# Mutational analysis of a nanobody designed against ribosome-binding factor A

The surface covered by the nanobody on ribosome-binding factor A, from a Thermoprotei archaeon, spanned helices, neighbouring strands and connecting loops. It combined a patch of aliphatic side chains with both basic and acidic residues, and all three complementarity-determining regions (CDRs) of the 116-residue binder reached it.

Target sequence: MEEAVAALLNALNEYLKVQGPRIISVLEITGQDRIRIEVRALYRYFEPTENFEKVSDVLREIIDKKLHGGLEKYGINLVAENDTLSLEVSKNYVKKLLNNLSSF

Starting binder sequence: EVQLVESGGGQVETGGSLRLSCQASGSISSIVFMAWFRQRPGKEREFVATIFIALDDITYGSSVKGRFTISRDNAKSTVYLQMNSLKPEDTAVYYCYARTLRGTSWGQGTQVTVSS

Predicted structure:
């Protein structure tokens, strides 16, 4: 897995550890099976590395080097519209993440 | 598709200032980030500054940090590079760059010459 993809997934997963239960509840109520998470929301969950000081550094690397295939393997897509960049994430991804946290 | 038009280049003495402009047109709502690059004589094209649109997040190359400022005017779809305390080493062709999820666009470049 490319370092930039791993760094972004780590930030996403930390966000989902906190927000995932609410997200699942909303998706169940609305009948939707995907949600868009603005990358701005990942800022406080991002852990800097030697090569990536901030979320924007990671996102530029992924976009410039066309590494988004590493996200698509998990059903995660970048979506750019209306001056906003988001990760579109499946309900299954969120459920799988939360189930792993509840394992004994 | 995105088109970029640079302006503001020219000749200036050491210690002087210039302001470069880059006006974007076309599919401008699809732009994820814009940047300035430069190519100094006999050198490879190098990164100068970038602005990530969705985050209003700015990064500078180490050689220009503190002297150059990138900014944008949302109403005009224009990105600026304010260059202060210019040195002969800043002599280069400056290129505007725009990145979308689908591709890249480059401007034609504008010459900046800093005389001693």

All structures and all gains, losses and unchanged outcomes were computational estimates, not measurements. Each variant was compared with the parent sequence, meaning the best design at that point. Residues were numbered sequentially along each chain, without an antibody numbering scheme.

## 1. F33Y/A54P

The main finding for F33Y/A54P was that it greatly strengthened the predicted interaction. In CDR1, Tyr33 kept the packing of phenylalanine against target Arg60 and added packing and a hydrogen bond with target Asp64, a natural partner for a hydroxyl. In CDR2, Pro54 retained the contacts with target Arg40 and Thr84 and also reached Leu85, perhaps while stiffening the loop. Binder Ser29 gained a backbone hydrogen bond with target Asn82. Both mutations were carried forward, their separate contributions unresolved.

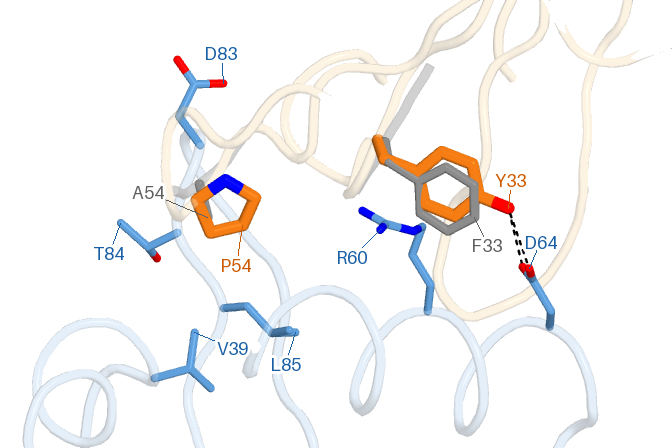
F33Y and A54P near target Arg60, Asp64, Thr84 and Leu85, with old side chains in gray, new ones in orange and target residues in blue. Here and below, any dashes link polar atoms that lie close in one sampled model; only those that persist from model to model count as bonds in the text.

## 2. S29H/T100V

The S29H/T100V variant, set against the parent sequence, was predicted to be a roughly equivalent binder. His29 in CDR1 kept the backbone bond with target Asn82 and added hydrogen bonds and packing with Asp83. However, binder Ile53 lost its own contact with that aspartate, possibly offsetting the gain. CDR3 position 100 only grazed target Ile63 with either side chain. Neither mutation was kept.

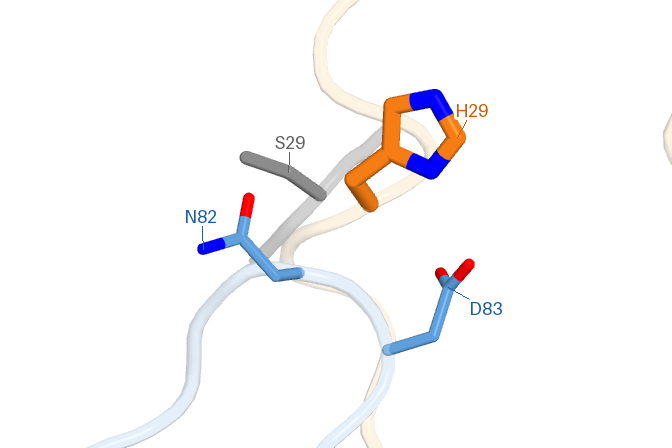
S29H beside target Asn82 and Asp83.

## 3. V32M/F52L

Predicted engagement of the target by the V32M/F52L variant waned sharply. In the parent sequence, Val32 of CDR1 lay against target Ile63 and Leu85, and Phe52 of CDR2 against target Ser56, Leu59, Arg60 and Leu85. The variant could not be placed reliably and was discarded. Leucine may have underfilled the space of the aromatic ring, or the longer methionine may have crowded the same patch.

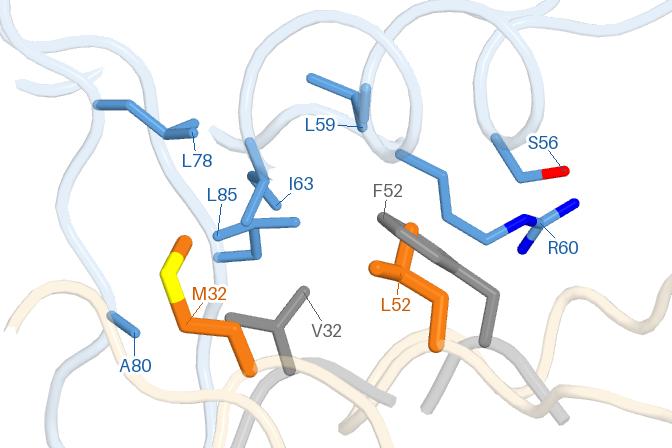
V32M and F52L with target Ser56, Leu59, Arg60, Ile63 and Leu85.

## 4. R102Y/T104E

For predicted binding to the target, R102Y/T104E was beneficial. Neither CDR3 position held a steady target contact before or after, although nearby binder Leu101 gained a backbone hydrogen bond to target His68. An indirect effect through loop shape or reduced positive charge was therefore plausible. Both mutations entered the parent sequence.

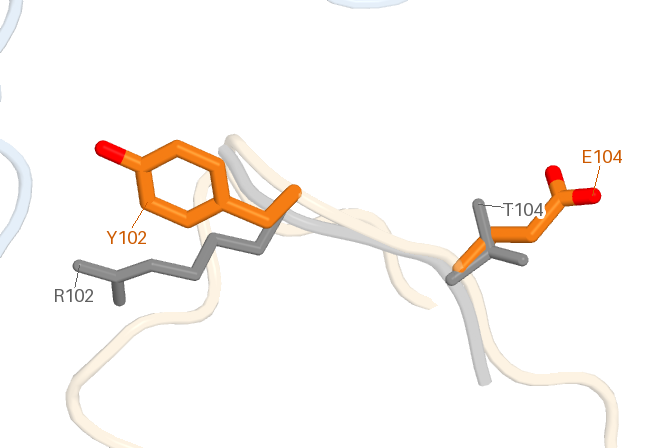
R102Y and T104E, with no target residue near enough to be drawn.

## 5. I53L/D56G/E104G

As a result of I53L/D56G/E104G, predicted affinity fell. In CDR2, Leu53 lacked the packing of isoleucine against target Asp83, Gly56 gave up a marginal contact with target Arg40, and Pro54 lost its contact with target Thr84. Binder position 104 still had no steady partner. Loss of the β-branched side chain or added flexibility from the glycines could have been responsible. The variant was dropped.

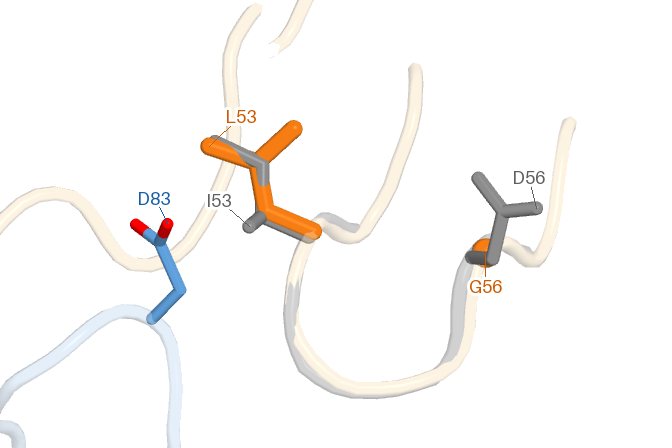
I53L and D56G with target Asp83.

## 6. I28T/S30G

The point to note about I28T/S30G was that it left the modelled interaction essentially alone. Both CDR1 positions were peripheral: residue 28 had no consistent contact in either form, and residue 30 merely brushed target Ala80 with or without a side chain. The parent sequence was retained.

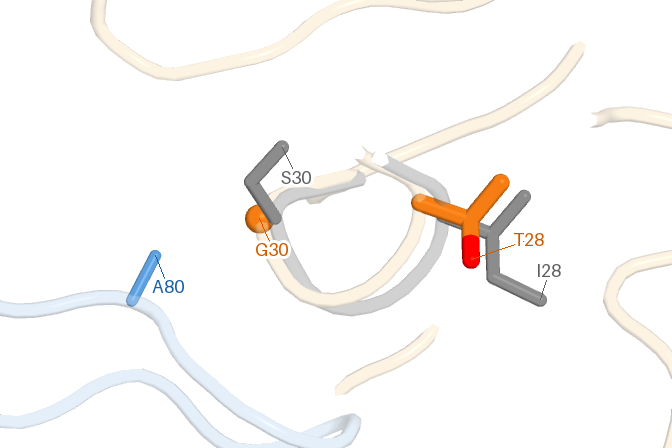
I28T and S30G with target Ala80.

## 7. I28T/T100L

Compared with the parent sequence, the I28T/T100L variant was expected to bind about equally well. Binder Thr28 now lightly touched target Asp83, with which binder Ser29 gained a backbone hydrogen bond. Leu100 in CDR3, like the smaller threonine, only skimmed target Ile63. As in variant 2, extra bonding to target Asp83 brought no evident benefit, and the mutations were not adopted.

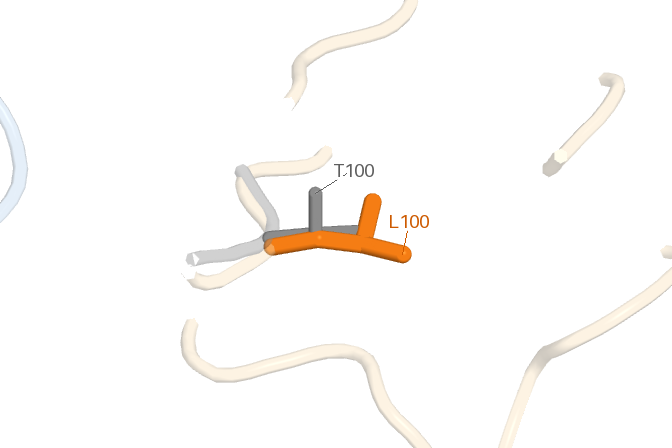
T100L, with no target residue within drawing range.

## 8. T50S/F52L/L55I

Modelled engagement by the T50S/F52L/L55I variant declined steeply. Among these CDR2 residues, Thr50 had scarcely reached target Arg60, whereas Phe52 had filled the patch around target Leu59, and Leu55 had rested on target Val39, Arg40 and Ser56. No dependable binding mode emerged, and the variant was rejected. Sharing F52L with variant 3 suggested a need for the phenyl ring, although that mutation was not isolated.

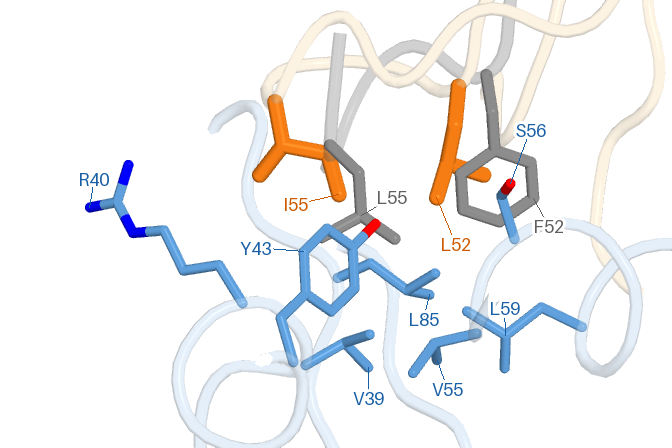
F52L and L55I among target Val39, Arg40, Ser56, Leu59 and Leu85.

## 9. P54A/L55G/R99Y

For computed binding, P54A/L55G/R99Y was very harmful. It removed the proline lying against target Thr84 and Leu85, the leucine covering target Val39 and Arg40, and the CDR3 arginine that hydrogen-bonded to the backbone of target Ile63. The resulting complex was too uncertain for contacts to be assigned. Ala54 had been compatible with the starting interface, so the other mutations probably contributed. None was kept.

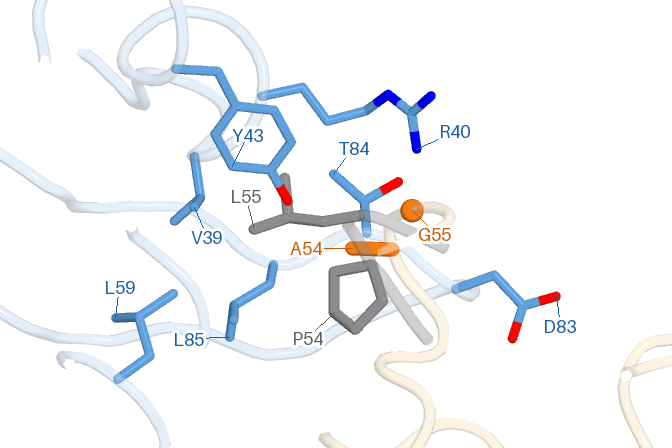
P54A and L55G near target Val39, Arg40, Thr84 and Leu85.

## 10. Y33T/D57P

With Y33T/D57P, much of the predicted affinity was lost. Binder Tyr33 had contacted target Arg60 and Asp64, while Asp57 in CDR2 had packed against target Lys54 and hydrogen-bonded to Tyr43 and Ser56. No reliable pose was obtained. Threonine was probably too short to replace the ring, and proline, which lacks a polar side chain, may also have distorted the loop. The parent sequence stood.

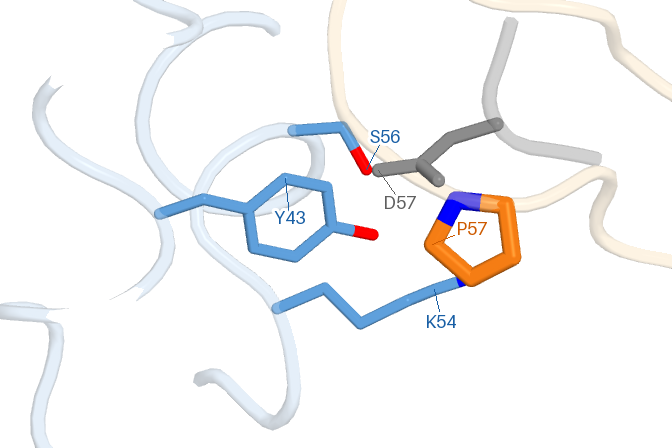
D57P laid onto the parent's pose, beside target Tyr43, Lys54 and Ser56.

## 11. S29Y/F52H

The key result for S29Y/F52H was that it severely weakened the predicted interaction. Binder Ser29 had bonded to target Asn82 through its backbone, which tyrosine could in principle also do. His52, however, put a smaller, polar ring where phenylalanine had met target Leu59 and Leu85. That seemed the likelier cause, though the variant had no trustworthy pose to examine. It was set aside.

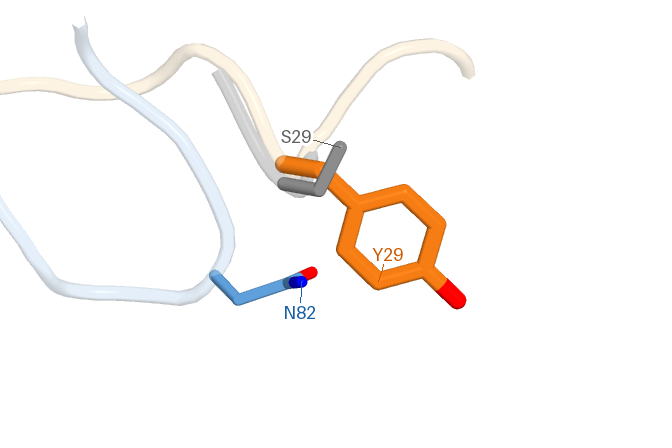
S29Y superimposed on the parent's pose, next to target Asn82.

## 12. S30G/I58L/T100L

The S30G/I58L/T100L variant, set against the parent sequence, was a stronger predicted binder. The contacts did not explain why: Leu58 in CDR2 kept the backbone hydrogen bond to target Lys54, while binder Gly30 and Leu100 remained at the fringes of target Ala80 and Ile63, respectively. S30G and T100L had each made little difference alongside I28T, pointing tentatively to I58L or to the combination. All three were carried forward.

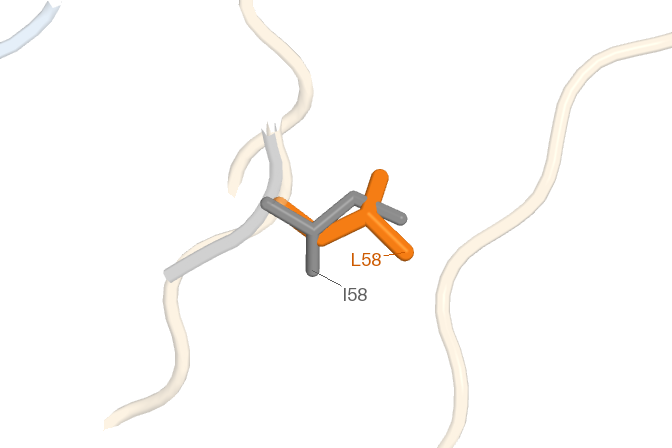
I58L, with no target residue close enough to appear.

## 13. P54R/R99T

Computed engagement by the P54R/R99T variant dropped sharply. Binder Arg54 touched target Ala80, Asp83 and Thr84 but lost Leu85. Binder Thr99 still met target Ile63, but without arginine's hydrogen bond to it or salt bridge with Asp64. Binder Ser29 also lost its bond with target Asn82, and binder Tyr33 and Phe52 their packing against target Asp64 and Leu85, respectively. New polar links from binder Asp56 and Tyr102 to target Arg40 and Glu72 apparently did not compensate, and the variant was discarded.

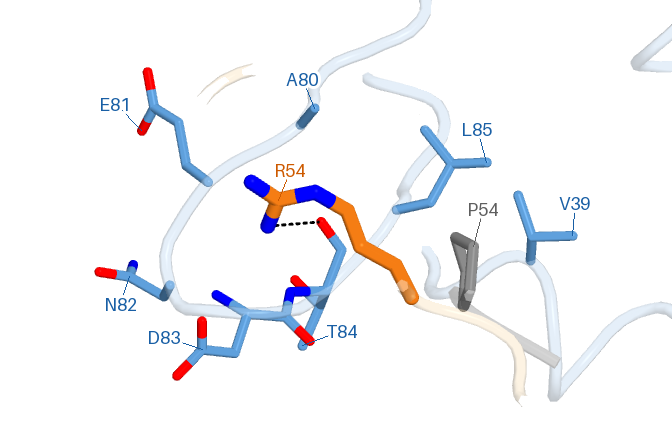
P54R near target Ala80, Asp83, Thr84 and Leu85.

## 14. P54M/L100W

For modelled binding, P54M/L100W was detrimental. Binder Met54 kept proline's contacts with target Thr84 and Leu85 and added Ala80 and Asp83, while Trp100 still hardly reached target Ile63. Binder Leu55 and Asp56 gained contacts, but Ser29, Val32 and Ile53 lost theirs with target Asn82, Ile63 and Asp83, respectively. As with arginine, a long, flexible residue at position 54 may have unsettled its neighbours. Neither mutation was retained.

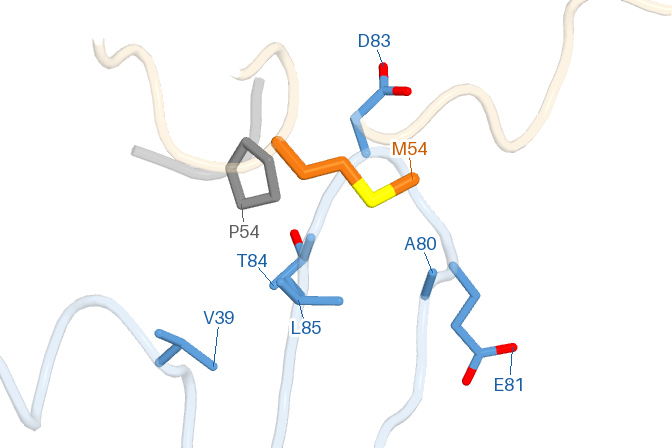
P54M among target Ala80, Asp83, Thr84 and Leu85.

## 15. I53L/L100T

As a result of I53L/L100T, expected affinity decreased. Binder Leu53 made only glancing contact with target Asp83, where isoleucine had packed, although binder Pro54 now reached that residue. The reversion at binder position 100 left its faint contact with target Ile63 unchanged. Together with variant 5, this suggested a preference for isoleucine at position 53, without excluding a cost from L100T. The variant was not adopted.

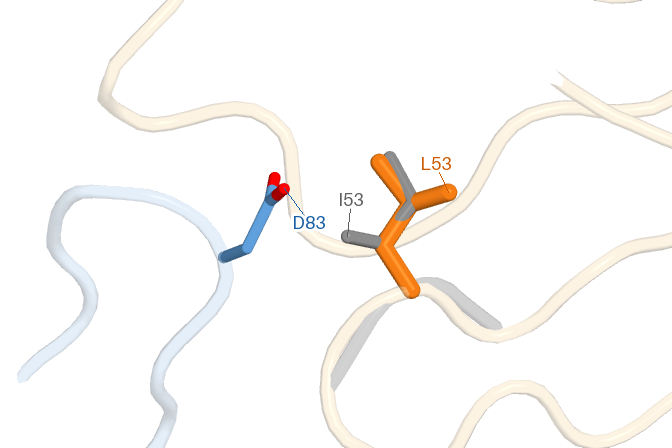
I53L beside target Asp83.

## 16. G30L/T59S

The finding for G30L/T59S was that it changed the predicted interaction little. Despite its bulk, Leu30 in CDR1 only brushed target Ala80, as glycine had. Ser59 in CDR2 preserved the hydrogen bond to target Lys54, consistent with threonine's methyl group being dispensable. The parent sequence was unchanged.

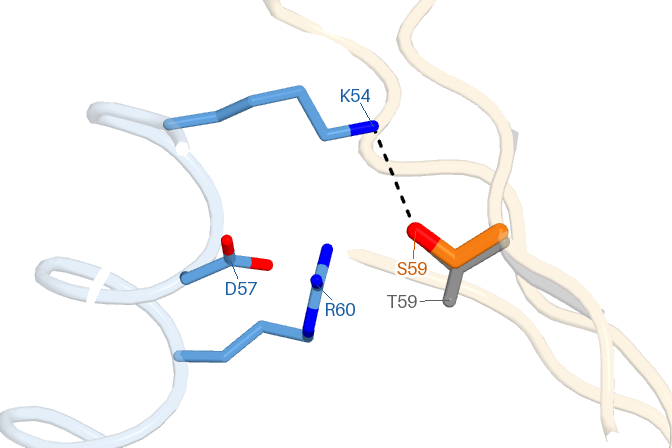
T59S with target residues Lys54, Asp57 and Arg60.

## 17. T50D/D57E

Relative to the parent sequence, the T50D/D57E variant was a weaker predicted binder. Binder Asp50 turned a marginal contact with target Arg60 into a salt bridge, and binder Lys76 gained another with target Asp83. Binder Glu57 kept the polar links to target Lys54 and Ser56 and bonded to Tyr43, but lost aspartate's packing. Binder Leu58 and Thr59 lost their hydrogen bonds to target Lys54, and binder Phe52 parted from target Leu85. The new charge pairs may have come at the expense of CDR2's close fit, and the variant was rejected.

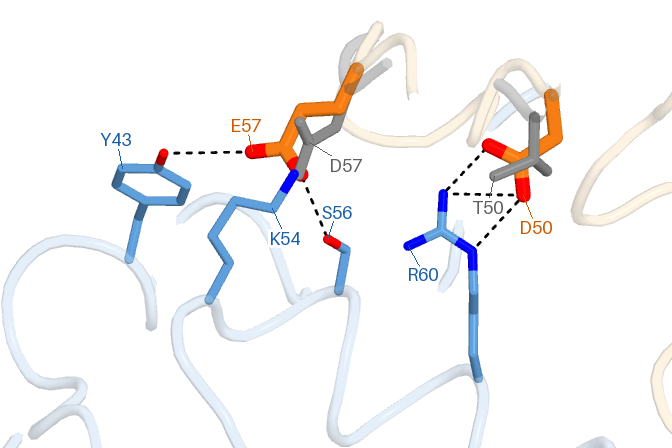
T50D and D57E with target Tyr43, Lys54, Ser56 and Arg60.

## Final design and target preferences

The best design was variant 12, which carried S30G/F33Y/A54P/I58L/T100L/R102Y/T104E relative to the start. It was predicted to bind far better than the starting design, with a confidently modelled interface.

Final binder sequence: EVQLVESGGGQVETGGSLRLSCQASGSISGIVYMAWFRQRPGKEREFVATIFIPLDDLTYGSSVKGRFTISRDNAKSTVYLQMNSLKPEDTAVYYCYARLLYGESWGQGTQVTVSS

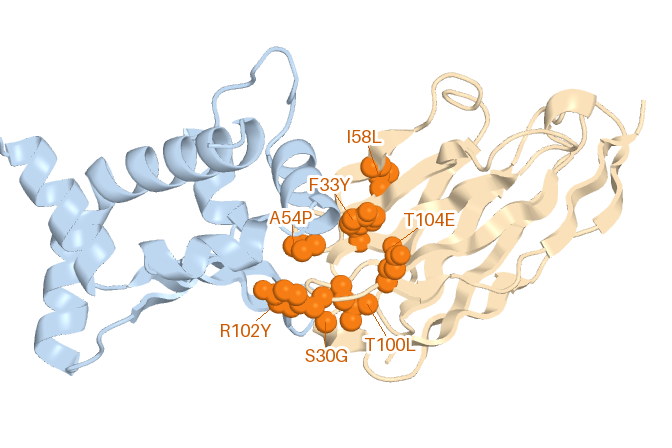
The final complex, with the target in pale blue, the binder in pale orange and side chains that differ from the start as orange spheres.

The predictions favored a hydrophobic core in which binder Val32, Phe52, Pro54, Leu55 and Leu101 covered target Val39, Leu59, Ile63, Leu78 to Ala80, and Leu85. Around it, they favored a tyrosine at binder position 33 and an arginine at 99 facing target Asp64, and an isoleucine at 53 against target Asp83. Target Lys54 was held by a short acidic side chain at binder position 57, the backbone at 58 and a small hydroxyl residue at 59. Binder positions 28, 30 and 100 appeared more tolerant.

The predictions disfavored every variant that replaced binder Phe52, Ile53, Asp57 or Arg99, or put a long side chain at position 54, although each such change came with other mutations. Overall, they favored preserving the close fit of CDR2 over adding salt bridges or bulk that displaced existing contacts.